# Tuning an antibody Fv against a Leadbettera azotonutricia protein

The surface covered by this antibody Fv spanned one face of a helix, the neighbouring strands and nearby loops, with basic side chains scattered among hydrophobic ones. It belonged to a heavy metal-binding domain-containing protein from Leadbettera azotonutricia, possibly a single domain of it.

Target sequence: MTILGSVQCNFYSMTYLGAGRISRANKQQAYIELMKEANKMYEGNFDIRNITIAHVGINVEHGNEFTANGAVVLAKNSGGSN

Starting Fv: VH: EVQLVESGGGLVQPGRSLRLSCAASGFTFSSYDMHWARQVPGKGLEWVSGIGKYDSDIEYADSVKGRFAMSRDNAKNSLYLEMNSLRTEDTALYYCAKVEIPYDLGFTEYMDVWGQGTTVTVSS VL: DIQMTQSPSSLSASVGDRVTITCRASQSVGYFLSWYQQKPGKAPKLLINSQGTLQSGVPPWFSGSGSGTDFTLTISSLQPEDFATYYCQQDLFDPWTFGQGTKVEIK

Modelled complex:
Amino acid sequence: MTILGSVQCNFYSMTYLGAGRISRANKQQAYIELMKEANKMYEGNFDIRNITIAHVGINVEHGNEFTANGAVVLAKNSGGSN
Amino acid sequence: EVQLVESGGGLVQPGRSLRLSCAASGFTFSSYDMHWARQVPGKGLEWVSGIGKYDSDIEYADSVKGRFAMSRDNAKNSLYLEMNSLRTEDTALYYCAKVEIPYDLGFTEYMDVWGQGTTVTVSS
Amino acid sequence: DIQMTQSPSSLSASVGDRVTITCRASQSVGYFLSWYQQKPGKAPKLLINSQGTLQSGVPPWFSGSGSGTDFTLTISSLQPEDFATYYCQQDLFDPWTFGQGTKVEIK
Repeated sequence: MTILGSVQCNFYSMTYLGAGRISRANKQQAYIELMKEANKMYEGNFDIRNITIAHVGINVEHGNEFTANGAVVLAKNSGGSN
Repeated sequence: EVQLVESGGGLVQPGRSLRLSCAASGFTFSSYDMHWARQVPGKGLEWVSGIGKYDSDIEYADSVKGRFAMSRDNAKNSLYLEMNSLRTEDTALYYCAKVEIPYDLGFTEYMDVWGQGTTVTVSS
Repeated sequence: DIQMTQSPSSLSASVGDRVTITCRASQSVGYFLSWYQQKPGKAPKLLINSQGTLQSGVPPWFSGSGSGTDFTLTISSLQPEDFATYYCQQDLFDPWTFGQGTKVEIK
């Protein structure tokens, strides 16, 4: 596994289980948002591994705030060109 | 040894109800998410519903939402699926499954142990 | 919903053959894909989890590869006990979805 770097994002969701618990919807959104951030920084085929998510606060207008981190790795099925 | 034993299947007419049960043993039931999946004989597998170890995390496939209700009783090590307004397309072998979430902080959830299944036949 | 398409739908092979089964997702599922084996009359058995790890008791001649949309299960030397139907499953997007299955028959 070739590590290219790391990526972090924050996102909001109305879905939250409480007490630091991370729902499947939160996991889906974290992966999508991390991929958006990684696409700004890396070219070619990559993926994100070792993802962590934390609930960091509540926003009255946007809902619950989460932070997510991951390792950007070279994707095994890279077949594209930039 | 982790064991899951489903029961409560049978033959019913469309529009009727059934309640499936899954008896769990060999692991700390309350520490794990649990899912129901189903299989039409000779056809593929379909995820039906999942319940988190916390009672507020219950999700359903669109095809069953509003008709099925999943629940768990951690004191009895038991998982339940209340199936209402049954349709012929609900005919399947129903499995319960234990879900594993890897320690290394990956997001992956996979059904590492399945029961033997209980058959539901919905037919006029 | 994410559609998972397996190829081939069925195949026949001899003991000792190398067998390759592919699974294609309708959009990227990252690395969130697992493989299951189901023998006739039995419950599905997890072979390879979404982290690419062989489950305990799974023979070493099974391997999985791929990420994104294209994934491969390889049986490097088919044994008599390996005739079964094999399913891929993604766990990134709700609802979780399975491939339609690949039936492996022994000649």

Every structure here was predicted, and every effect rests on a computed assessment of the interface, not a measurement. Numbering is sequential along each chain; binder residues carry VH or VL, and all others are the target's. Each step was compared with its parent, the best design so far.

## Step 1: Aspartate in place of VH Ser56, tyrosine in place of VH Phe107

This pair was predicted to enhance affinity and became the parent. The serine had only grazed the target's Leu17 and Arg21; aspartate packed against the first and formed a salt bridge with the second. Tyrosine kept phenylalanine's contacts with Lys27, Ile51 and Ile53, traded Ala30 for Ile22 and Thr52, and added hydrogen bonds from its hydroxyl to the Ile53 backbone and through its own backbone to Lys27. The pose also shifted, and neither change could be credited alone.

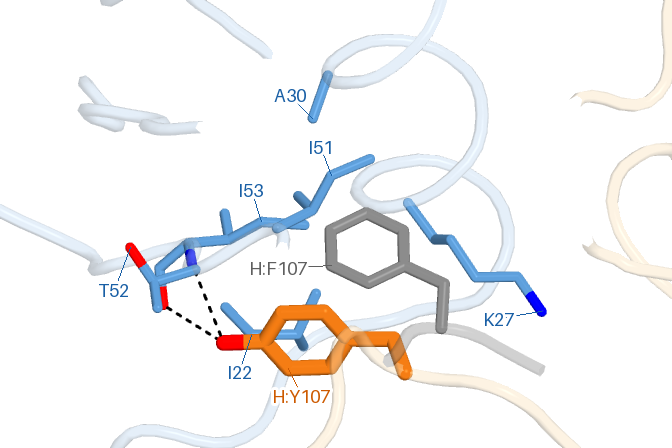
Tyrosine (orange) in place of VH Phe107 (gray), with target Ile22, Lys27, Ile51 and Ile53 among the residues in blue. These views use one predicted model apiece and draw its polar contacts as dashes; the description keeps to bonds found in a majority of the models.

## Step 2: Phenylalanine in place of VH Tyr107, tyrosine in place of VL Leu92

Changed this way, the binder was expected to bind far less strongly. The pair removed the hydroxyl that had reached Ile53 and enlarged a side chain lying against target Lys27 and Tyr31. No reliable pose emerged, so the new contacts were unknown.

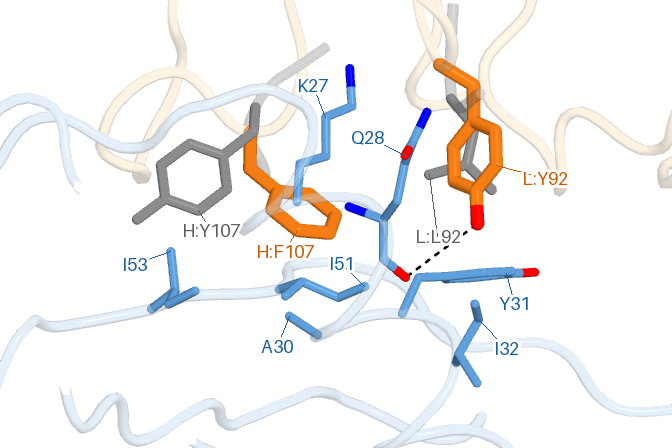
Phenylalanine in place of VH Tyr107 and tyrosine in place of VL Leu92, with target Lys27, Tyr31 and Ile53.

## Step 3: Glutamine in place of both VH Asp56 and VH Tyr107

Carrying both glutamines, the binder was impaired in predicted binding. VH Gln56 still touched Leu17 but had no charge to pair with Arg21. VH Gln107 merely brushed Lys27 and Ile51, suggesting that a flexible amide was a poor substitute for a ring among the target's isoleucines.

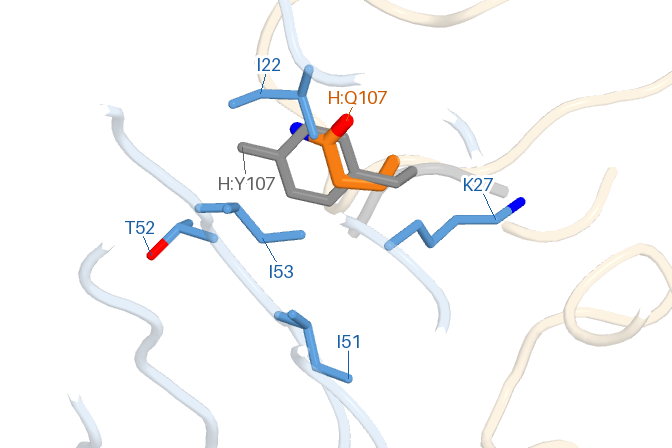
Glutamine in place of VH Tyr107, with target Ile22, Lys27, Ile51 and Ile53.

## Step 4: Methionine in place of VH Tyr107, glutamate in place of VL Trp96

With these changes, predicted binding moved downward. Methionine retained packing with Lys27, Ile51 and Ile53 but lost Ile22, Thr52 and the hydrogen bond to Ile53. Glutamate found no lasting partner where tryptophan had skimmed Arg24, and the salt bridge from VH Asp33 to Arg24 disappeared. Either change could have been responsible.

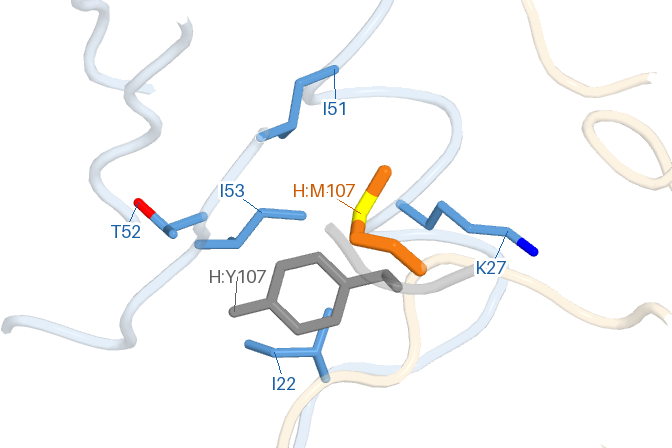
Methionine in place of VH Tyr107, beside target Lys27, Ile51, Thr52 and Ile53.

## Step 5: Glutamate in place of VH Leu105, tryptophan in place of VL Phe93

The prediction classed this mutant as affinity-enhancing, and both changes were carried forward. Tryptophan kept phenylalanine's contacts with target Gln28 and Ile32 and also reached Tyr31, while VL Leu92 and VL Asp94 gained hydrogen bonds to Gln28. Neither residue at VH 105 made a stable contact. Broader coverage of the helix was a plausible explanation, though the tryptophan was never tested alone.

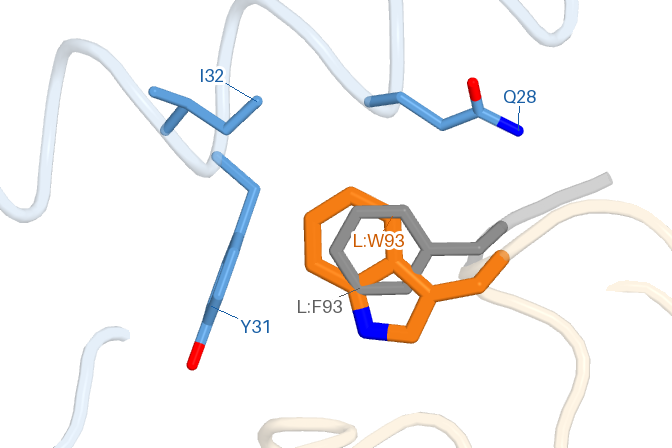
Tryptophan in place of VL Phe93, with target Gln28, Tyr31 and Ile32.

## Step 6: Glutamine in place of VH Asp56, histidine in place of VL Gly30

This pair was predicted to reduce affinity sharply. In the parent, the aspartate had paired with Arg21, and the glycine had lightly touched target Tyr31 and Asp47. Lost charge or added bulk might have mattered, but the variant's pose was too uncertain to tell.

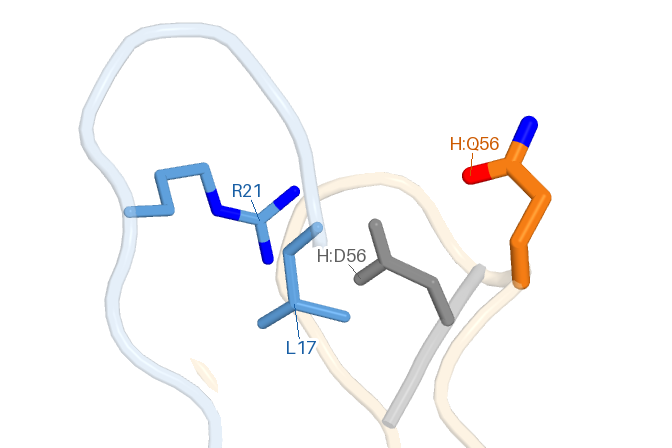
Glutamine in place of VH Asp56, overlaid on the parent's pose, with target Leu17 and Arg21.

## Step 7: Asparagine in place of VH Gly52, serine in place of VH Gly106

With both glycines replaced, the binder was expected to bind much less strongly. VH 52 exchanged a faint contact with Arg21 for one with Leu17, and VH 106 stayed marginally against Ile51. Elsewhere, VH Asp56 lost Leu17, VH Asp57 lost Ser23, and VH Glu109 lost its salt bridge to Lys27. One or both loops may have needed glycine's backbone freedom.

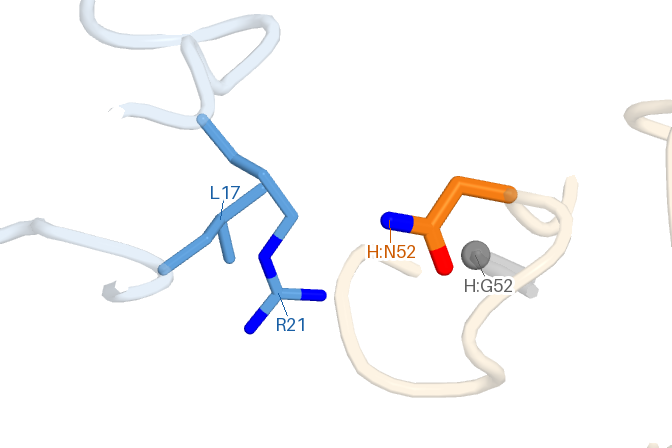
Asparagine in place of VH Gly52, with target Leu17 and Arg21.

## Step 8: Isoleucine in place of VH Tyr103, glutamine in place of VL Asp94

Carrying these changes, the binder was greatly impaired in modelled binding. The tyrosine had packed against Ile22 and hydrogen-bonded to its backbone; isoleucine did neither. The aspartate's salt bridge to Arg24 and hydrogen bond to Gln28 faded to glancing contacts with neutral glutamine. Both losses could have contributed.

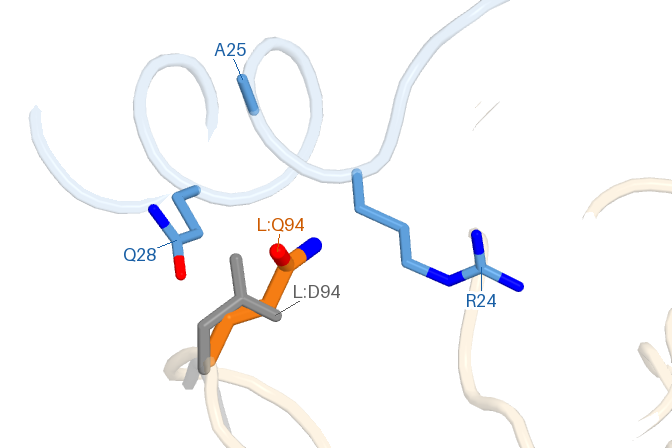
Glutamine in place of VL Asp94, with target Arg24, Ala25 and Gln28.

## Step 9: Isoleucine in place of VH Asp57, phenylalanine in place of VH Tyr107

The computed direction for binding was downward. The aspartate had rested against Leu17, Ser23 and Arg24 and accepted a hydrogen bond from the Arg24 backbone, which isoleucine's side chain could not do. Isoleucine held none of these contacts. Phenylalanine kept Lys27, Ile51 and Ile53, but neither of tyrosine's hydrogen bonds.

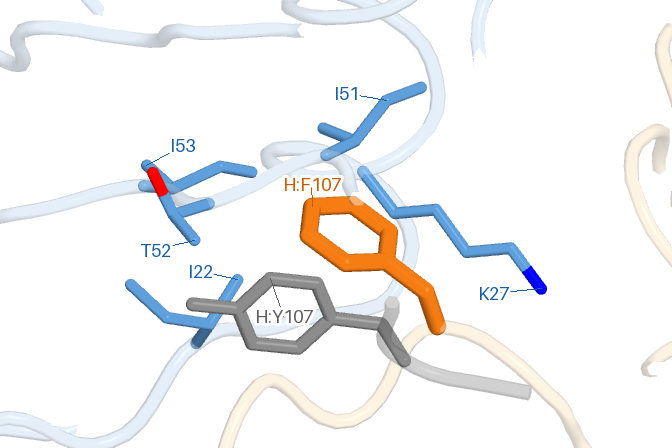
Phenylalanine in place of VH Tyr107, with target Ile22, Lys27, Ile51 and Ile53.

## Step 10: Aspartate in place of VL Gly52

This mutant was classed as affinity-enhancing in the prediction and became the parent. Glycine had made no steady contact, whereas aspartate formed a salt bridge from CDR-L2 to Arg49 on a target strand. With nothing else changed, that charge pair was the likely cause.

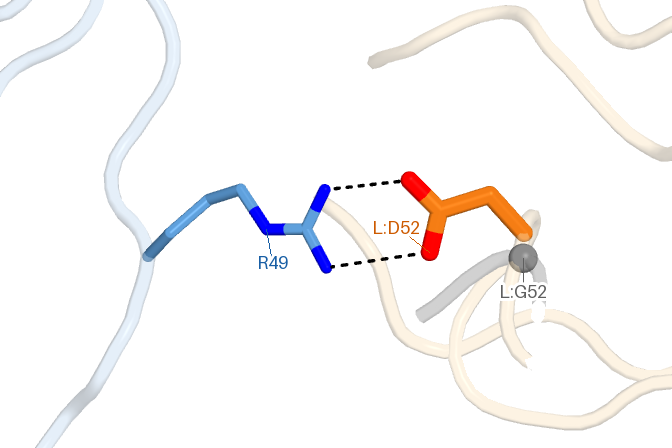
Aspartate in place of VL Gly52, with target Arg49.

## Step 11: Tryptophan in place of VH Tyr107

Tryptophan was predicted to be affinity-neutral, so tyrosine stayed. The larger ring packed against Ile22 and Ile53, and its backbone still bonded to Lys27, but the remaining contacts went. The hydrogen bond to Ile53 was apparently dispensable when a large aromatic occupied the site.

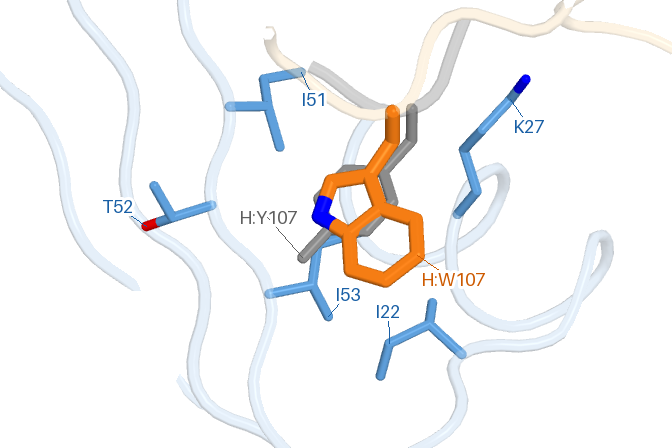
Tryptophan in place of VH Tyr107, with target Ile22, Lys27 and Ile53.

## Step 12: Asparagine in place of VH Glu100, glutamate in place of VL Asp91

So changed, the binder was expected to bind about as strongly, and the parent was retained. Neither residue at VH 100 engaged the target. VL Glu91 kept aspartate's backbone hydrogen bond to Lys27 but lost the salt bridge. A new hydrogen bond between the VL Gly30 backbone and target Tyr31 may have compensated.

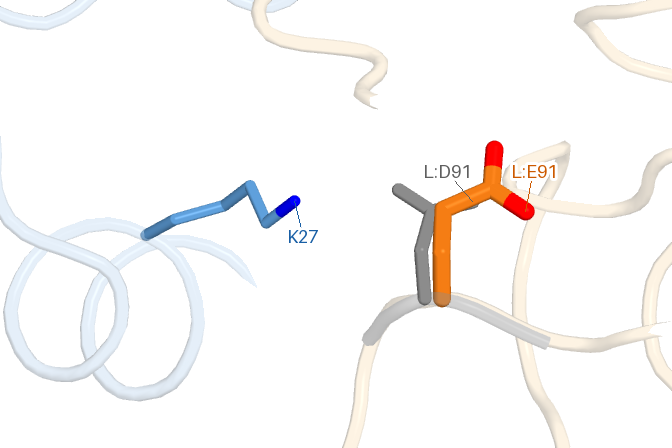
Glutamate in place of VL Asp91, with target Lys27.

## Step 13: Valine in place of VH Gly106, alanine in place of VL Phe32

With this pair, the binder fell far behind the parent in predicted binding. Valine reached Ile22 and Ile53, where glycine had only grazed Ile51, but neighbouring VH Tyr107 lost Ile22, Thr52 and its bond to Ile53, as though displaced. Alanine, lacking a ring, gave up phenylalanine's packing against Lys27 and Ile51.

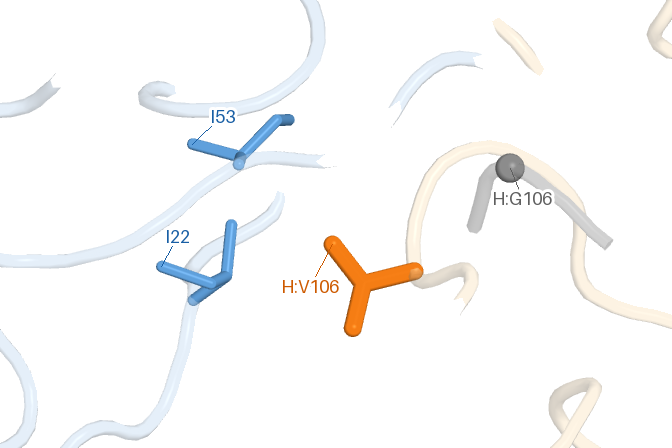
Valine in place of VH Gly106, with the parent overlaid on the new pose beside target Ile22 and Ile53.

## Step 14: Tryptophan in place of VH Tyr54, proline in place of VH Gly106

Modelled binding went down with these changes. Tryptophan lay against Arg21 as tyrosine had, while proline lost glycine's light touch on Ile51. VH Glu105 gained a salt bridge to Arg49, but VH Glu109 lost one to Lys27, and VL Tyr31 lost its hydrogen bond to Ile51. Proline's rigidity may have reshaped CDR-H3.

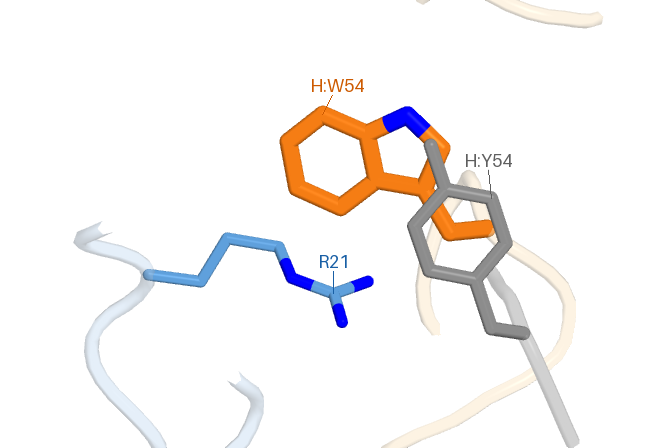
Tryptophan in place of VH Tyr54, with target Arg21.

## Step 15: Proline in place of VH Tyr103, glutamine in place of VL Phe32

The computed classification was strongly affinity-reducing. In this parent the tyrosine only skimmed Arg21, while the phenylalanine packed against Lys27 and Ile51. Neither replacement held a contact. Losing that phenylalanine echoed step 13, although proline could also have distorted CDR-H3.

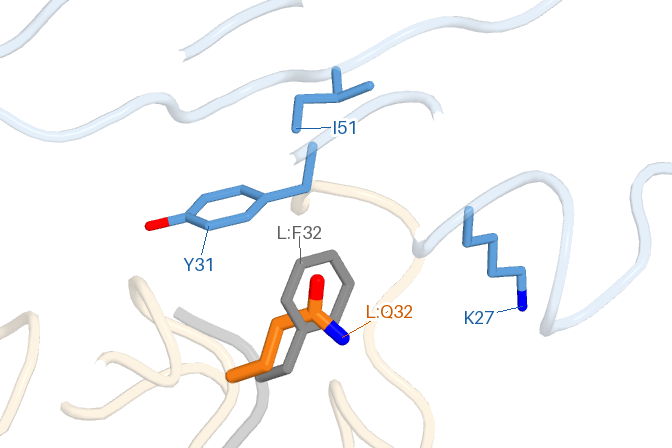
Glutamine in place of VL Phe32, with target Lys27, Tyr31 and Ile51.

## Step 16: Tyrosine in place of VL Asp94

Tyrosine here was predicted to reduce affinity. It packed against and hydrogen-bonded to both Arg24 and Gln28, but lacked aspartate's salt bridge to Arg24. Although that arginine gained VH partners, VL Tyr31 lost its hold on Ile51 and VL Leu92 its bond to Gln28. A small acid seemed to suit this position better than a bulky ring.

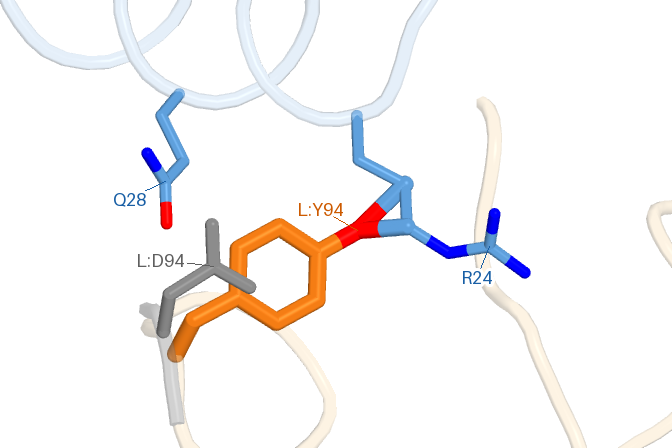
Tyrosine in place of VL Asp94, with target Arg24 and Gln28.

## Step 17: Glutamate in place of VH Asp56

Given the longer acid, the binder was expected to bind about as strongly, and aspartate stayed. Glutamate kept the Leu17 contact without the Arg21 salt bridge, suggesting that this bridge was not essential and was unlikely to explain steps 3 and 6 alone.

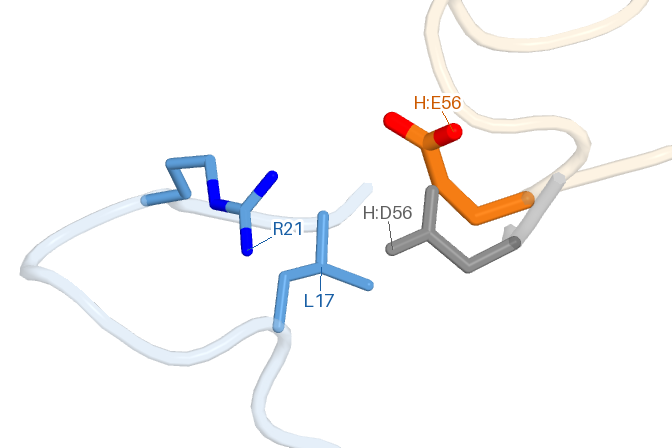
Glutamate in place of VH Asp56, with target Leu17 and Arg21.

## Step 18: Methionine in place of VL Gly30

Carrying methionine, the binder was severely impaired in predicted binding. Glycine had scarcely met target Tyr31; methionine packed against it, Met35 and Ile48. However, VL Tyr31 and VL Phe32 both lost Ile51, so the added bulk probably pulled CDR-L1 away from more valuable contacts.

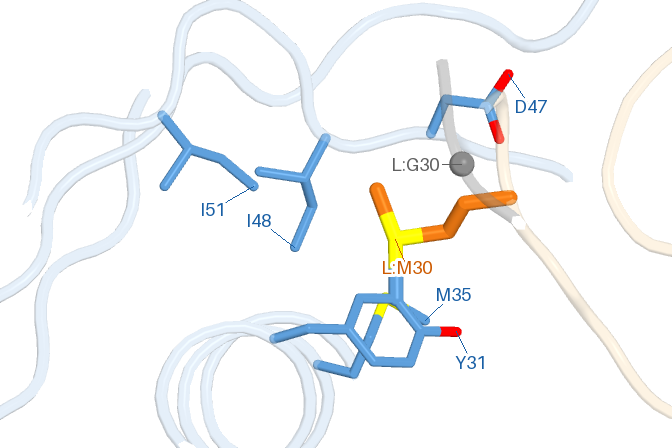
Methionine in place of VL Gly30, with target Tyr31, Met35, Ile48 and Ile51.

## The resulting design

The best design overall came from step 10 and carried five changes: VH Asp56, VH Glu105, VH Tyr107, VL Asp52 and VL Trp93. Its predicted binding was far better than that of the starting Fv, with moderate confidence in the modelled interface.

Final Fv: VH: EVQLVESGGGLVQPGRSLRLSCAASGFTFSSYDMHWARQVPGKGLEWVSGIGKYDDDIEYADSVKGRFAMSRDNAKNSLYLEMNSLRTEDTALYYCAKVEIPYDEGYTEYMDVWGQGTTVTVSS VL: DIQMTQSPSSLSASVGDRVTITCRASQSVGYFLSWYQQKPGKAPKLLINSQDTLQSGVPPWFSGSGSGTDFTLTISSLQPEDFATYYCQQDLWDPWTFGQGTKVEIK

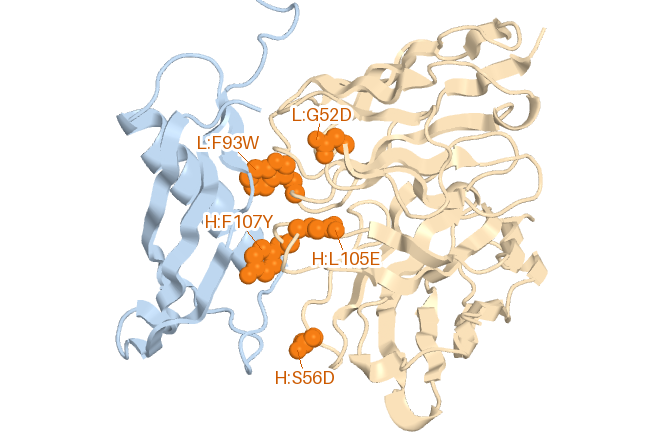
The whole final complex, with the target pale blue, the binder pale orange and the changed side chains as orange spheres.

## What this target wants from a binder

The predictions favored aromatic side chains over the helix and the isoleucines beside it: tyrosine or tryptophan at VH 107, VL Tyr31 and VL Phe32 against Ile51, and VL Trp93, alongside VL Leu92, on the helix face.

Around that core, they favored acids facing basic residues. Single changes supported VL Asp52 opposite Arg49 and VL Asp94 opposite Arg24. Support for VH Asp57 came only from a paired change, and either acid served at VH 56 and, apparently, VL 91.

They disfavored bulk at VL Gly30 and, on the weaker evidence of paired changes, replacing VH Gly106 or removing the rings at VH 103, VH 107 and VL 32. Extra contacts were a poor trade when neighbouring residues lost their grip on Ile51 or Ile53.